A phenylalanine in a loop of the target, an HTH araC/xylS-type domain-containing protein from unclassified Acidobacteriota, lies against both helices of a 63-residue minibinder. All structures and binding outcomes here are computed, and none has been tested by experiment.

Target sequence: MELLAMDQRIEKITLMIEENLHRELSLAWLAQAVNLSPSRMRHMFKTEVGITPTQYMQRLRMQRAKELLESTFLQVKEVRCRVGVNDDSHFVQEFKRAYGQTPLRYRTCYLEFMSEHEEFESDSHFRI

Starting binder sequence: MKRLRKEIIREALQFLKAHVKELEEFEEELRKQGLSEEEIEREEAKMEQAYEKEFKEFIEELQ

The two are predicted to dock like this:
């Protein structure tokens, strides 16, 4: 069995997604960048990555949101804006789907846990 | 006014815990009224949006 490398066009699309999460991204724009139709790009991406480009974007946005909730006191609305999600209720629903709690509850539990372990003196990640 | 980073985080945590407690009490009241979990989530989202400005102002006062 031969080890297969990821298609370079799909690799480019993953990098474009990762670098542009803060923006509203269109599948047409991504597909055009690698000279594919949106339908063809979606199928190739799913085959290579295992999920659709839209699902991949959403996963990364929720991971970024989680990191911001853990390391800042940004309002949930501000976190949503920074990760490129335009709808407040959609953001809260997707975050809860990904992490089992609303953003407010997630942050509260996280800070409570960190308070019990006295880890707030680290200067590298938390910004007030 | 200057405060220790740890003190700011503790005050912020107490503020957040109070809001979570209020949301939990609201949830229970809505369940007694017969609302579905989906309906409760929609009402809570409205309440959380109202808290955003209060939280920002609170954090700014601690700094």
């Amino acid at each position: 069995m031969e080890l297969l490398a990821m298609d370079q066009r799909i690799e480019k699309i993953t990098l474009m997604i990762e670098e542009n999460l803060h923006r509203e991204l269109s599948l047409a724009w991504l597909a055009q960048a690698v000279n594919l139709s949106p339908s063809r790009m979606r199928h190739m991406f799913k085959t290579e990555v295992g999920i659709t480009p839209t699902q991949y974007m959403q996963r990364l946005r929720m991971q970024r949101a989680k990191e911001l909730l853990e390391s800042t006191f940004l309002q949930v609305k501000e976190v949503r804006c920074r990760v490129g999600v335009n709808d407040d209720s959609h953001f809260v629903q997707e975050f809860k789907r990904a992490y089992g709690q609303t953003p407010l509850r997630y942050r509260t539990c996280y800070l409570e846990f960190m308070s019990e372990h006295e880890e707030f003196e680290s200067d590298s990640h938390f910004r007030i | 006014m200057k405060r220790l980073r740890k003190e700011i985080i503790r005050e912020a945590l107490q503020f957040l815990k109070a809001h979570v407690k209020e949301l939990e009490e609201f949830e229970e009241e809505l369940r007694k009224q017969g609302l579905s979990e989906e309906e409760i989530e929609r009402e809570e989202a409205k309440m959380e949006q109202a808290y955003e400005k209060e939280f920002k102002e609170f954090i700014e006062e601690l700094q």

That phenylalanine is target Phe73, touched by binder Ile9 and Ala12 in helix 1 and by Phe55 and Ile59 in helix 2. Mutations are always in the binder. Each variant is built on and compared with the reference, the best design so far.

The variant with Glu52 to Val and Ile59 to Leu, both in helix 2, is predicted to bind far less strongly. In the reference, Glu52 lies against target Gln75 and Lys77 and hydrogen-bonds to both, while Ile59 touches Phe73. The variant finds no reliable placement. Valine's poor helix propensity and nonpolar side chain may matter, but either mutation could be responsible.

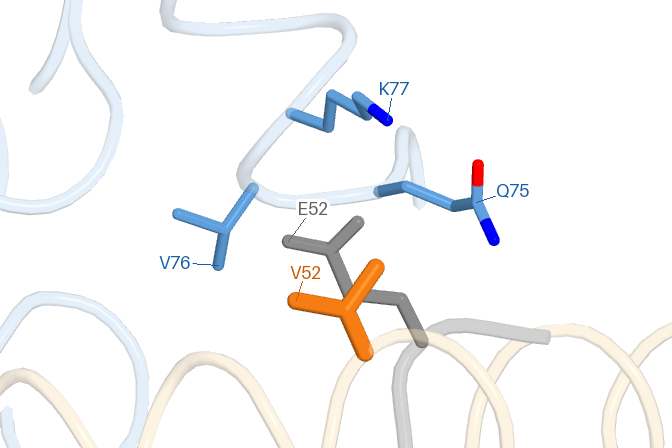
Glu52 to Val near target Gln75, Val76 and Lys77, with the old side chain gray, the new one orange and target residues blue. These views use one predicted model apiece and draw its polar contacts as dashes; only those that persist from model to model count as bonds in the text.

For Leu13 to His with Phe55 to Glu, predicted binding is much lower. Leu13, in helix 1, normally rests on target Leu111 and Glu112, and Phe55 on Phe73. No dependable complex emerges, plausibly because two hydrophobic contact residues become polar at once.

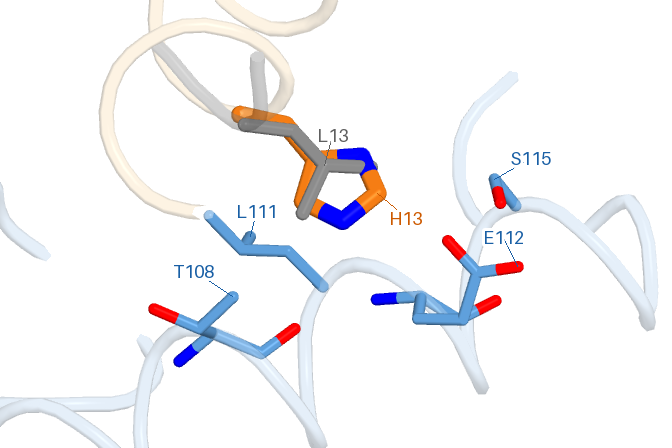
Leu13 to His beside target Thr108, Leu111, Glu112 and Ser115.

With Lys17 to Arg and Glu27 to Lys, both in helix 1, the modelled binder appears to bind less tightly. Arg17 keeps the salt bridge to target Glu112, but Lys27 replaces a bridge to Arg105 with a like charge. Binder Ile9 also loses touch with target Phe73 and Phe120, so the charge reversal need not be the cause.

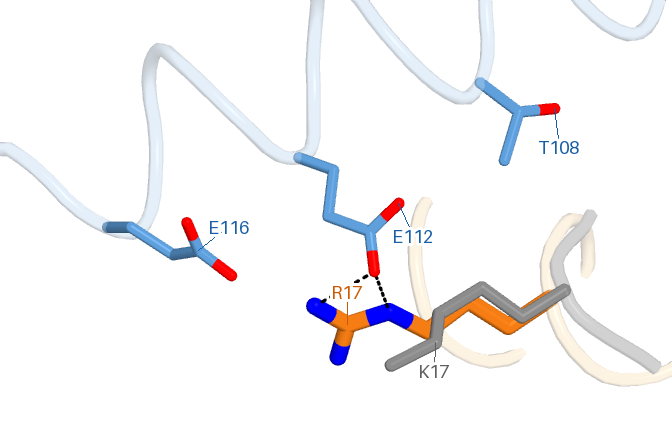
Lys17 to Arg near target Thr108, Glu112 and Glu116.

By the model's reckoning, the variant with Lys17 to Ser and Glu52 to Tyr is a far weaker binder than the reference. Its position on the target is unresolved. Serine cannot form the salt bridge to target Glu112, and a bulky ring may fit poorly beside Gln75 and Lys77.

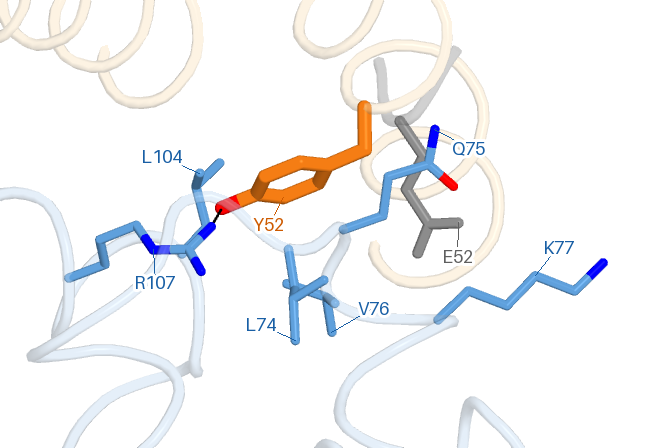
Glu52 to Tyr among target Gln75, Val76, Lys77 and Arg107.

The binder bearing Ala12 to Ser and Leu16 to Met is predicted to stick worse than the reference. In helix 1, Ser12 still touches target Phe73, and Met16 adds Leu111 to leucine's contacts with Arg107 and Thr108. Binder His19 and Tyr51 gain target Leu104. However, binder Arg5 and Ile8 leave target Ile128, and Lys6 loses its bridge to Glu121, which may outweigh those gains.

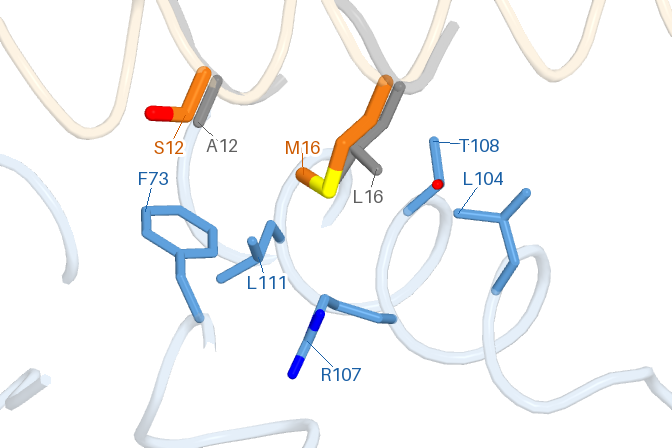
Leu16 to Met and Ala12 to Ser against target Phe73, Arg107, Thr108 and Leu111.

The variant with Glu27 to Asp and Lys56 to Gln is expected to bind less strongly. The shorter Asp27 no longer reaches target Arg105, while Gln56 in helix 2 lies against Gln75 as lysine did. The lost bridge is the visible change, though the lost charge at 56 could also count.

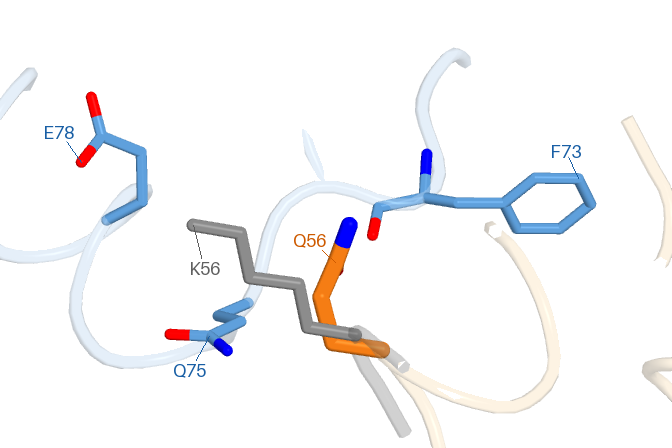
Lys56 to Gln near target Phe73, Gln75 and Glu78.

For Arg5 to Lys with Lys17 to Leu, predicted binding is higher. Near the start of helix 1, Lys5 gives up packing on target Phe126 but keeps the hydrogen bond to its backbone, adds one to the backbone of Asp123 and still touches Ile128. Leu17 trades the Glu112 salt bridge for packing on target Thr108. Either could help, and both carry forward in the new reference.

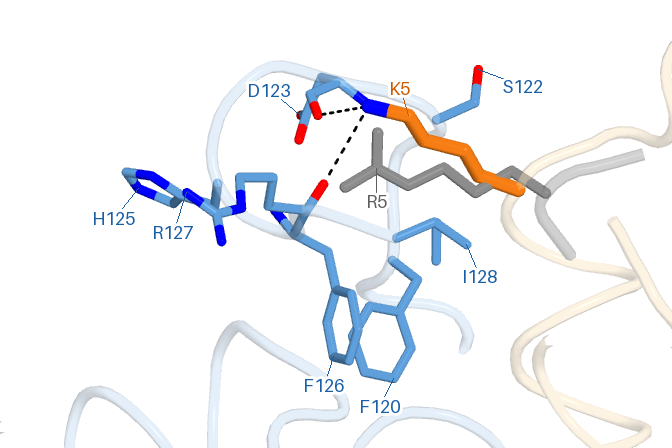
Arg5 to Lys beside target Asp123, Phe126 and Ile128.

With Glu24 to Met and Glu52 to Ser, the modelled binder appears to bind less tightly. In the current reference, Glu24 in helix 1 forms a salt bridge with target Arg105, which methionine only grazes. Ser52 keeps a hydrogen bond to the backbone of target Val76 but loses the Gln75 bond and the packing on both. Either loss could explain the decline.

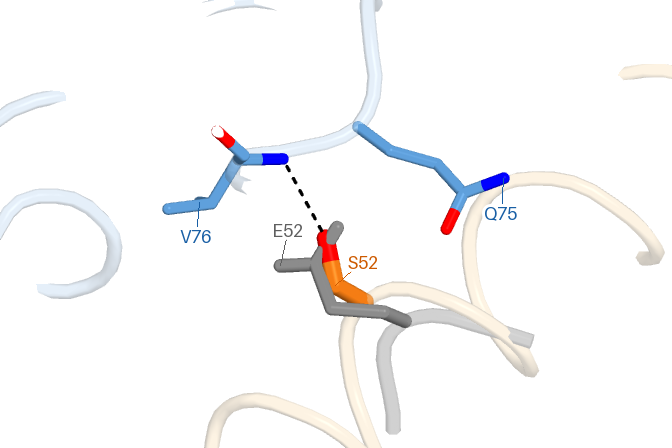
Glu52 to Ser next to target Gln75 and Val76.

By the model's reckoning, the variant with Glu24 to Asp and Ala45 to His is a stronger binder than the reference. Asp24 preserves the bridge to target Arg105. In helix 2, Ala45 had no lasting contact, whereas histidine reaches target Asp88 and hydrogen-bonds to Ser89. The added reach is a plausible contributor, though it is not tested alone. This pair joins the reference.

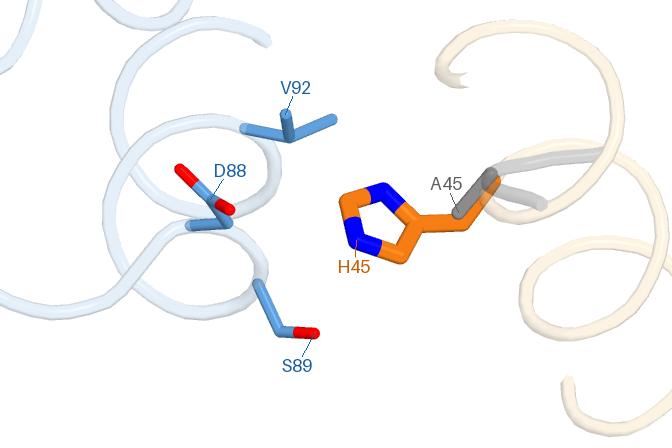
Ala45 to His facing target Asp88, Ser89 and Val92.

The binder bearing Leu13 to Asn and Glu52 to Met is predicted to stick far worse than the reference, and no trustworthy arrangement is found. Asparagine puts a polar amide where leucine met target Leu111, and methionine lacks the carboxylate that sat near Gln75 and Val76. Both positions look sensitive, but their effects cannot be separated.

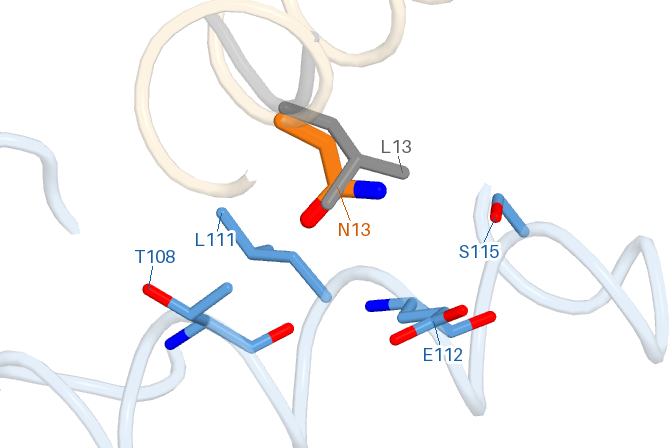
Leu13 to Asn near target Thr108, Leu111 and Glu112.

The variant with Leu23 to Val and Glu27 to Asp is predicted to bind less strongly. In helix 1, Leu23 only brushes target Leu104 and Arg105, and valine brushes just Arg105. Asp27 retains the Arg105 bridge this time. Binder His19 gains target Leu104, but Glu48 loses its hydrogen bond and packing with Thr102, a possible indirect cost.

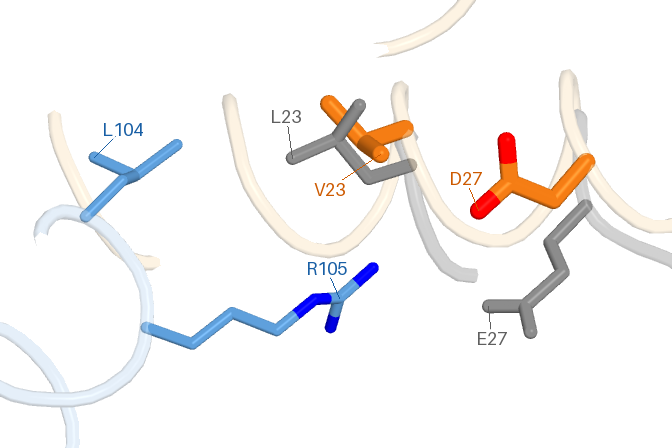
Glu27 to Asp and Leu23 to Val near target Leu104 and Arg105.

For Leu23 to Asn with Glu27 to Asp, predicted binding is lower. Asn23 stays as marginal as leucine, and Asp27 scarcely meets target Arg105. Binder Glu44 also loses its Arg105 bridge, and Glu48 again leaves target Thr102. New contacts, including a bridge from binder Lys56 to target Glu78, apparently do not compensate.

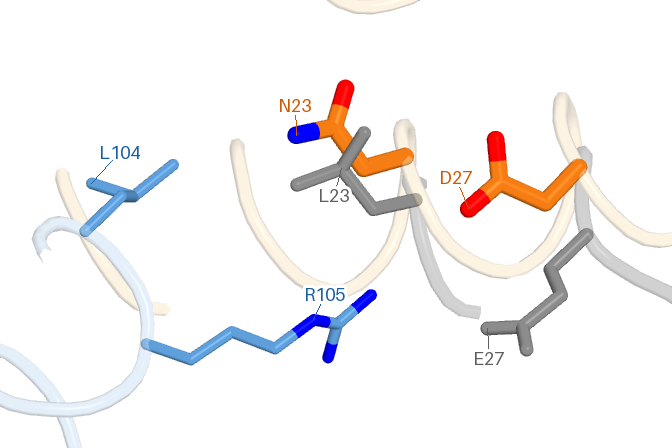
Leu23 to Asn and Glu27 to Asp beside target Leu104 and Arg105.

With Leu13 to Val and Leu16 to Tyr, the modelled binder appears to bind far less tightly. Both new side chains touch target Phe73 and Leu111, but the whole binder shifts. Binder Glu27 and Glu44 lose their bridges to target Arg105, and Glu41 its bridge to Lys96. Hydrophobic character alone seems insufficient here, and shape probably matters too.

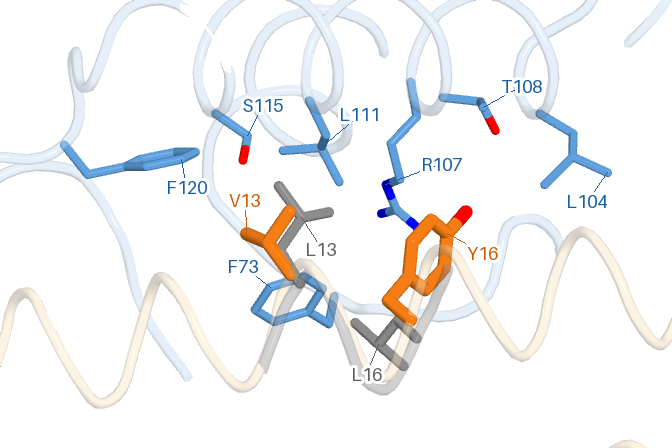
Leu16 to Tyr and Leu13 to Val near target Phe73, Arg107, Leu111 and Phe120, with the old binder laid onto the new pose.

By the model's reckoning, the variant with Leu17 to Met and Leu23 to Met is a weaker binder than the reference. Met23 settles against target Leu104 and Arg105 more fully than leucine did, while Met17 loosens the contact with Thr108 and just skims Glu112. That loosening may matter, but the contacts give no clear explanation.

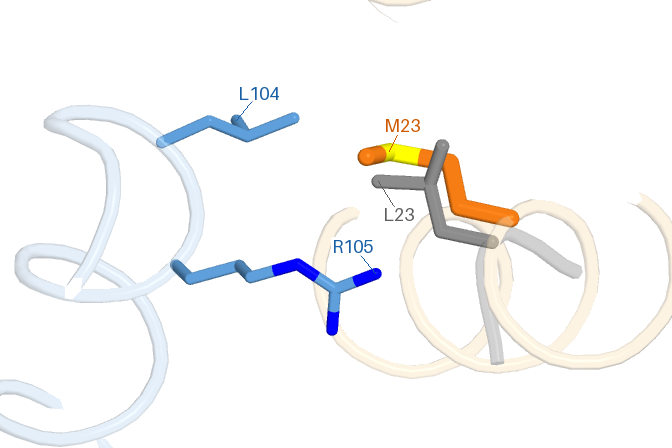
Leu23 to Met alongside target Leu104 and Arg105.

The binder bearing Tyr51 to Val and Lys53 to Asp, both in helix 2, is predicted to stick better than the reference. Val51 nestles against target Leu104, which tyrosine hardly reached. Lys53 only grazed target Gln75, whereas Asp53 hydrogen-bonds to it and forms a salt bridge with Lys77. Binder Glu48 also gains a bridge to target Arg105, and Phe55 meets Arg107. Closer fit and complementary charge may both contribute, and this variant becomes the reference.

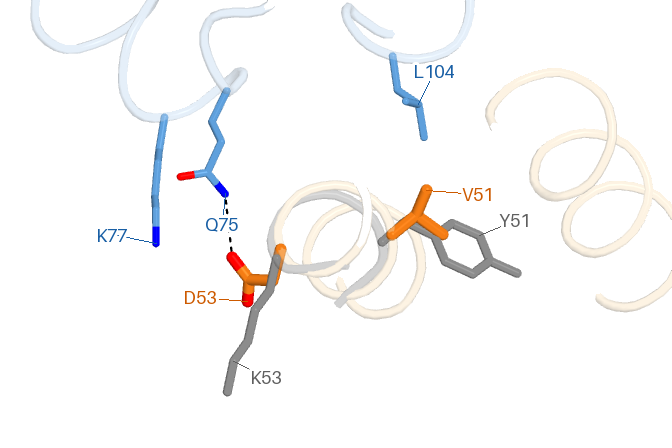
Lys53 to Asp and Tyr51 to Val facing target Gln75, Lys77 and Leu104.

The variant with Glu27 to Lys and Ile40 to Val is expected to bind about as strongly as the reference, which stays in place. At position 40, in helix 2, neither side chain makes regular contact with the target. Lys27 again puts a positive charge near target Arg105, perhaps tolerated because binder Asp24, Glu44 and Glu48 can also pair with that arginine.

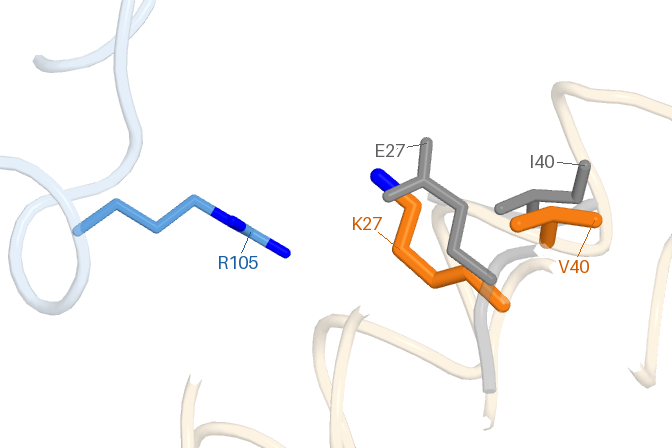
Glu27 to Lys and Ile40 to Val, shown with target Arg105.

For Glu27 to Lys with Phe58 to Tyr, predicted binding is roughly steady, and the reference is unchanged. Position 58, in helix 2, stays out of steady contact. Lys27 gives up the bridge to target Arg105, and binder Lys5 loses its bond to Asp123. The bridge from position 27 again seems dispensable in this background.

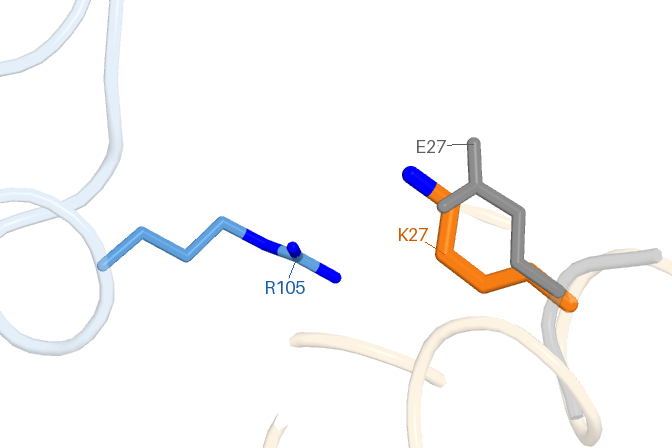
Glu27 to Lys next to target Arg105.

The best design overall carries Arg5 to Lys, Lys17 to Leu, Glu24 to Asp, Ala45 to His, Tyr51 to Val and Lys53 to Asp. It is predicted to bind far better than the start, with a confidently modelled interface.

Final binder sequence: MKRLKKEIIREALQFLLAHVKELDEFEEELRKQGLSEEEIEREEHKMEQAVEDEFKEFIEELQ

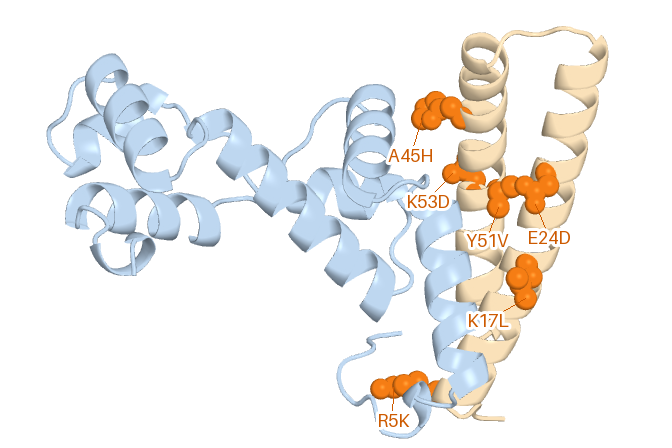
The final complex, with the target pale blue, the binder pale orange and side chains that differ from the start as orange spheres.

The predictions favor a hydrophobic core on the binder: Ile9, Ala12, Phe55 and Ile59 around target Phe73, Leu13 on Leu111, Leu16 and Leu17 on Thr108, and a compact Val51 on Leu104. Around it, they favor acids facing target Arg105, Lys77 and Lys96, Lys5 bonding to the backbone of the target's terminal loop, and His45, which finally rests on target Val92. Since mutations came in pairs, each individual preference is an inference.

Binder Leu13 and Glu52 are best kept, because every variant replacing either is predicted to bind worse, usually by a large margin. The predictions also discourage methionine or tyrosine at 16, replacing Leu23, and shortening Glu27 to Asp, although lysine at 27 is tolerated in the final background. Above all, they argue against gaining local contacts at the cost of established ones elsewhere.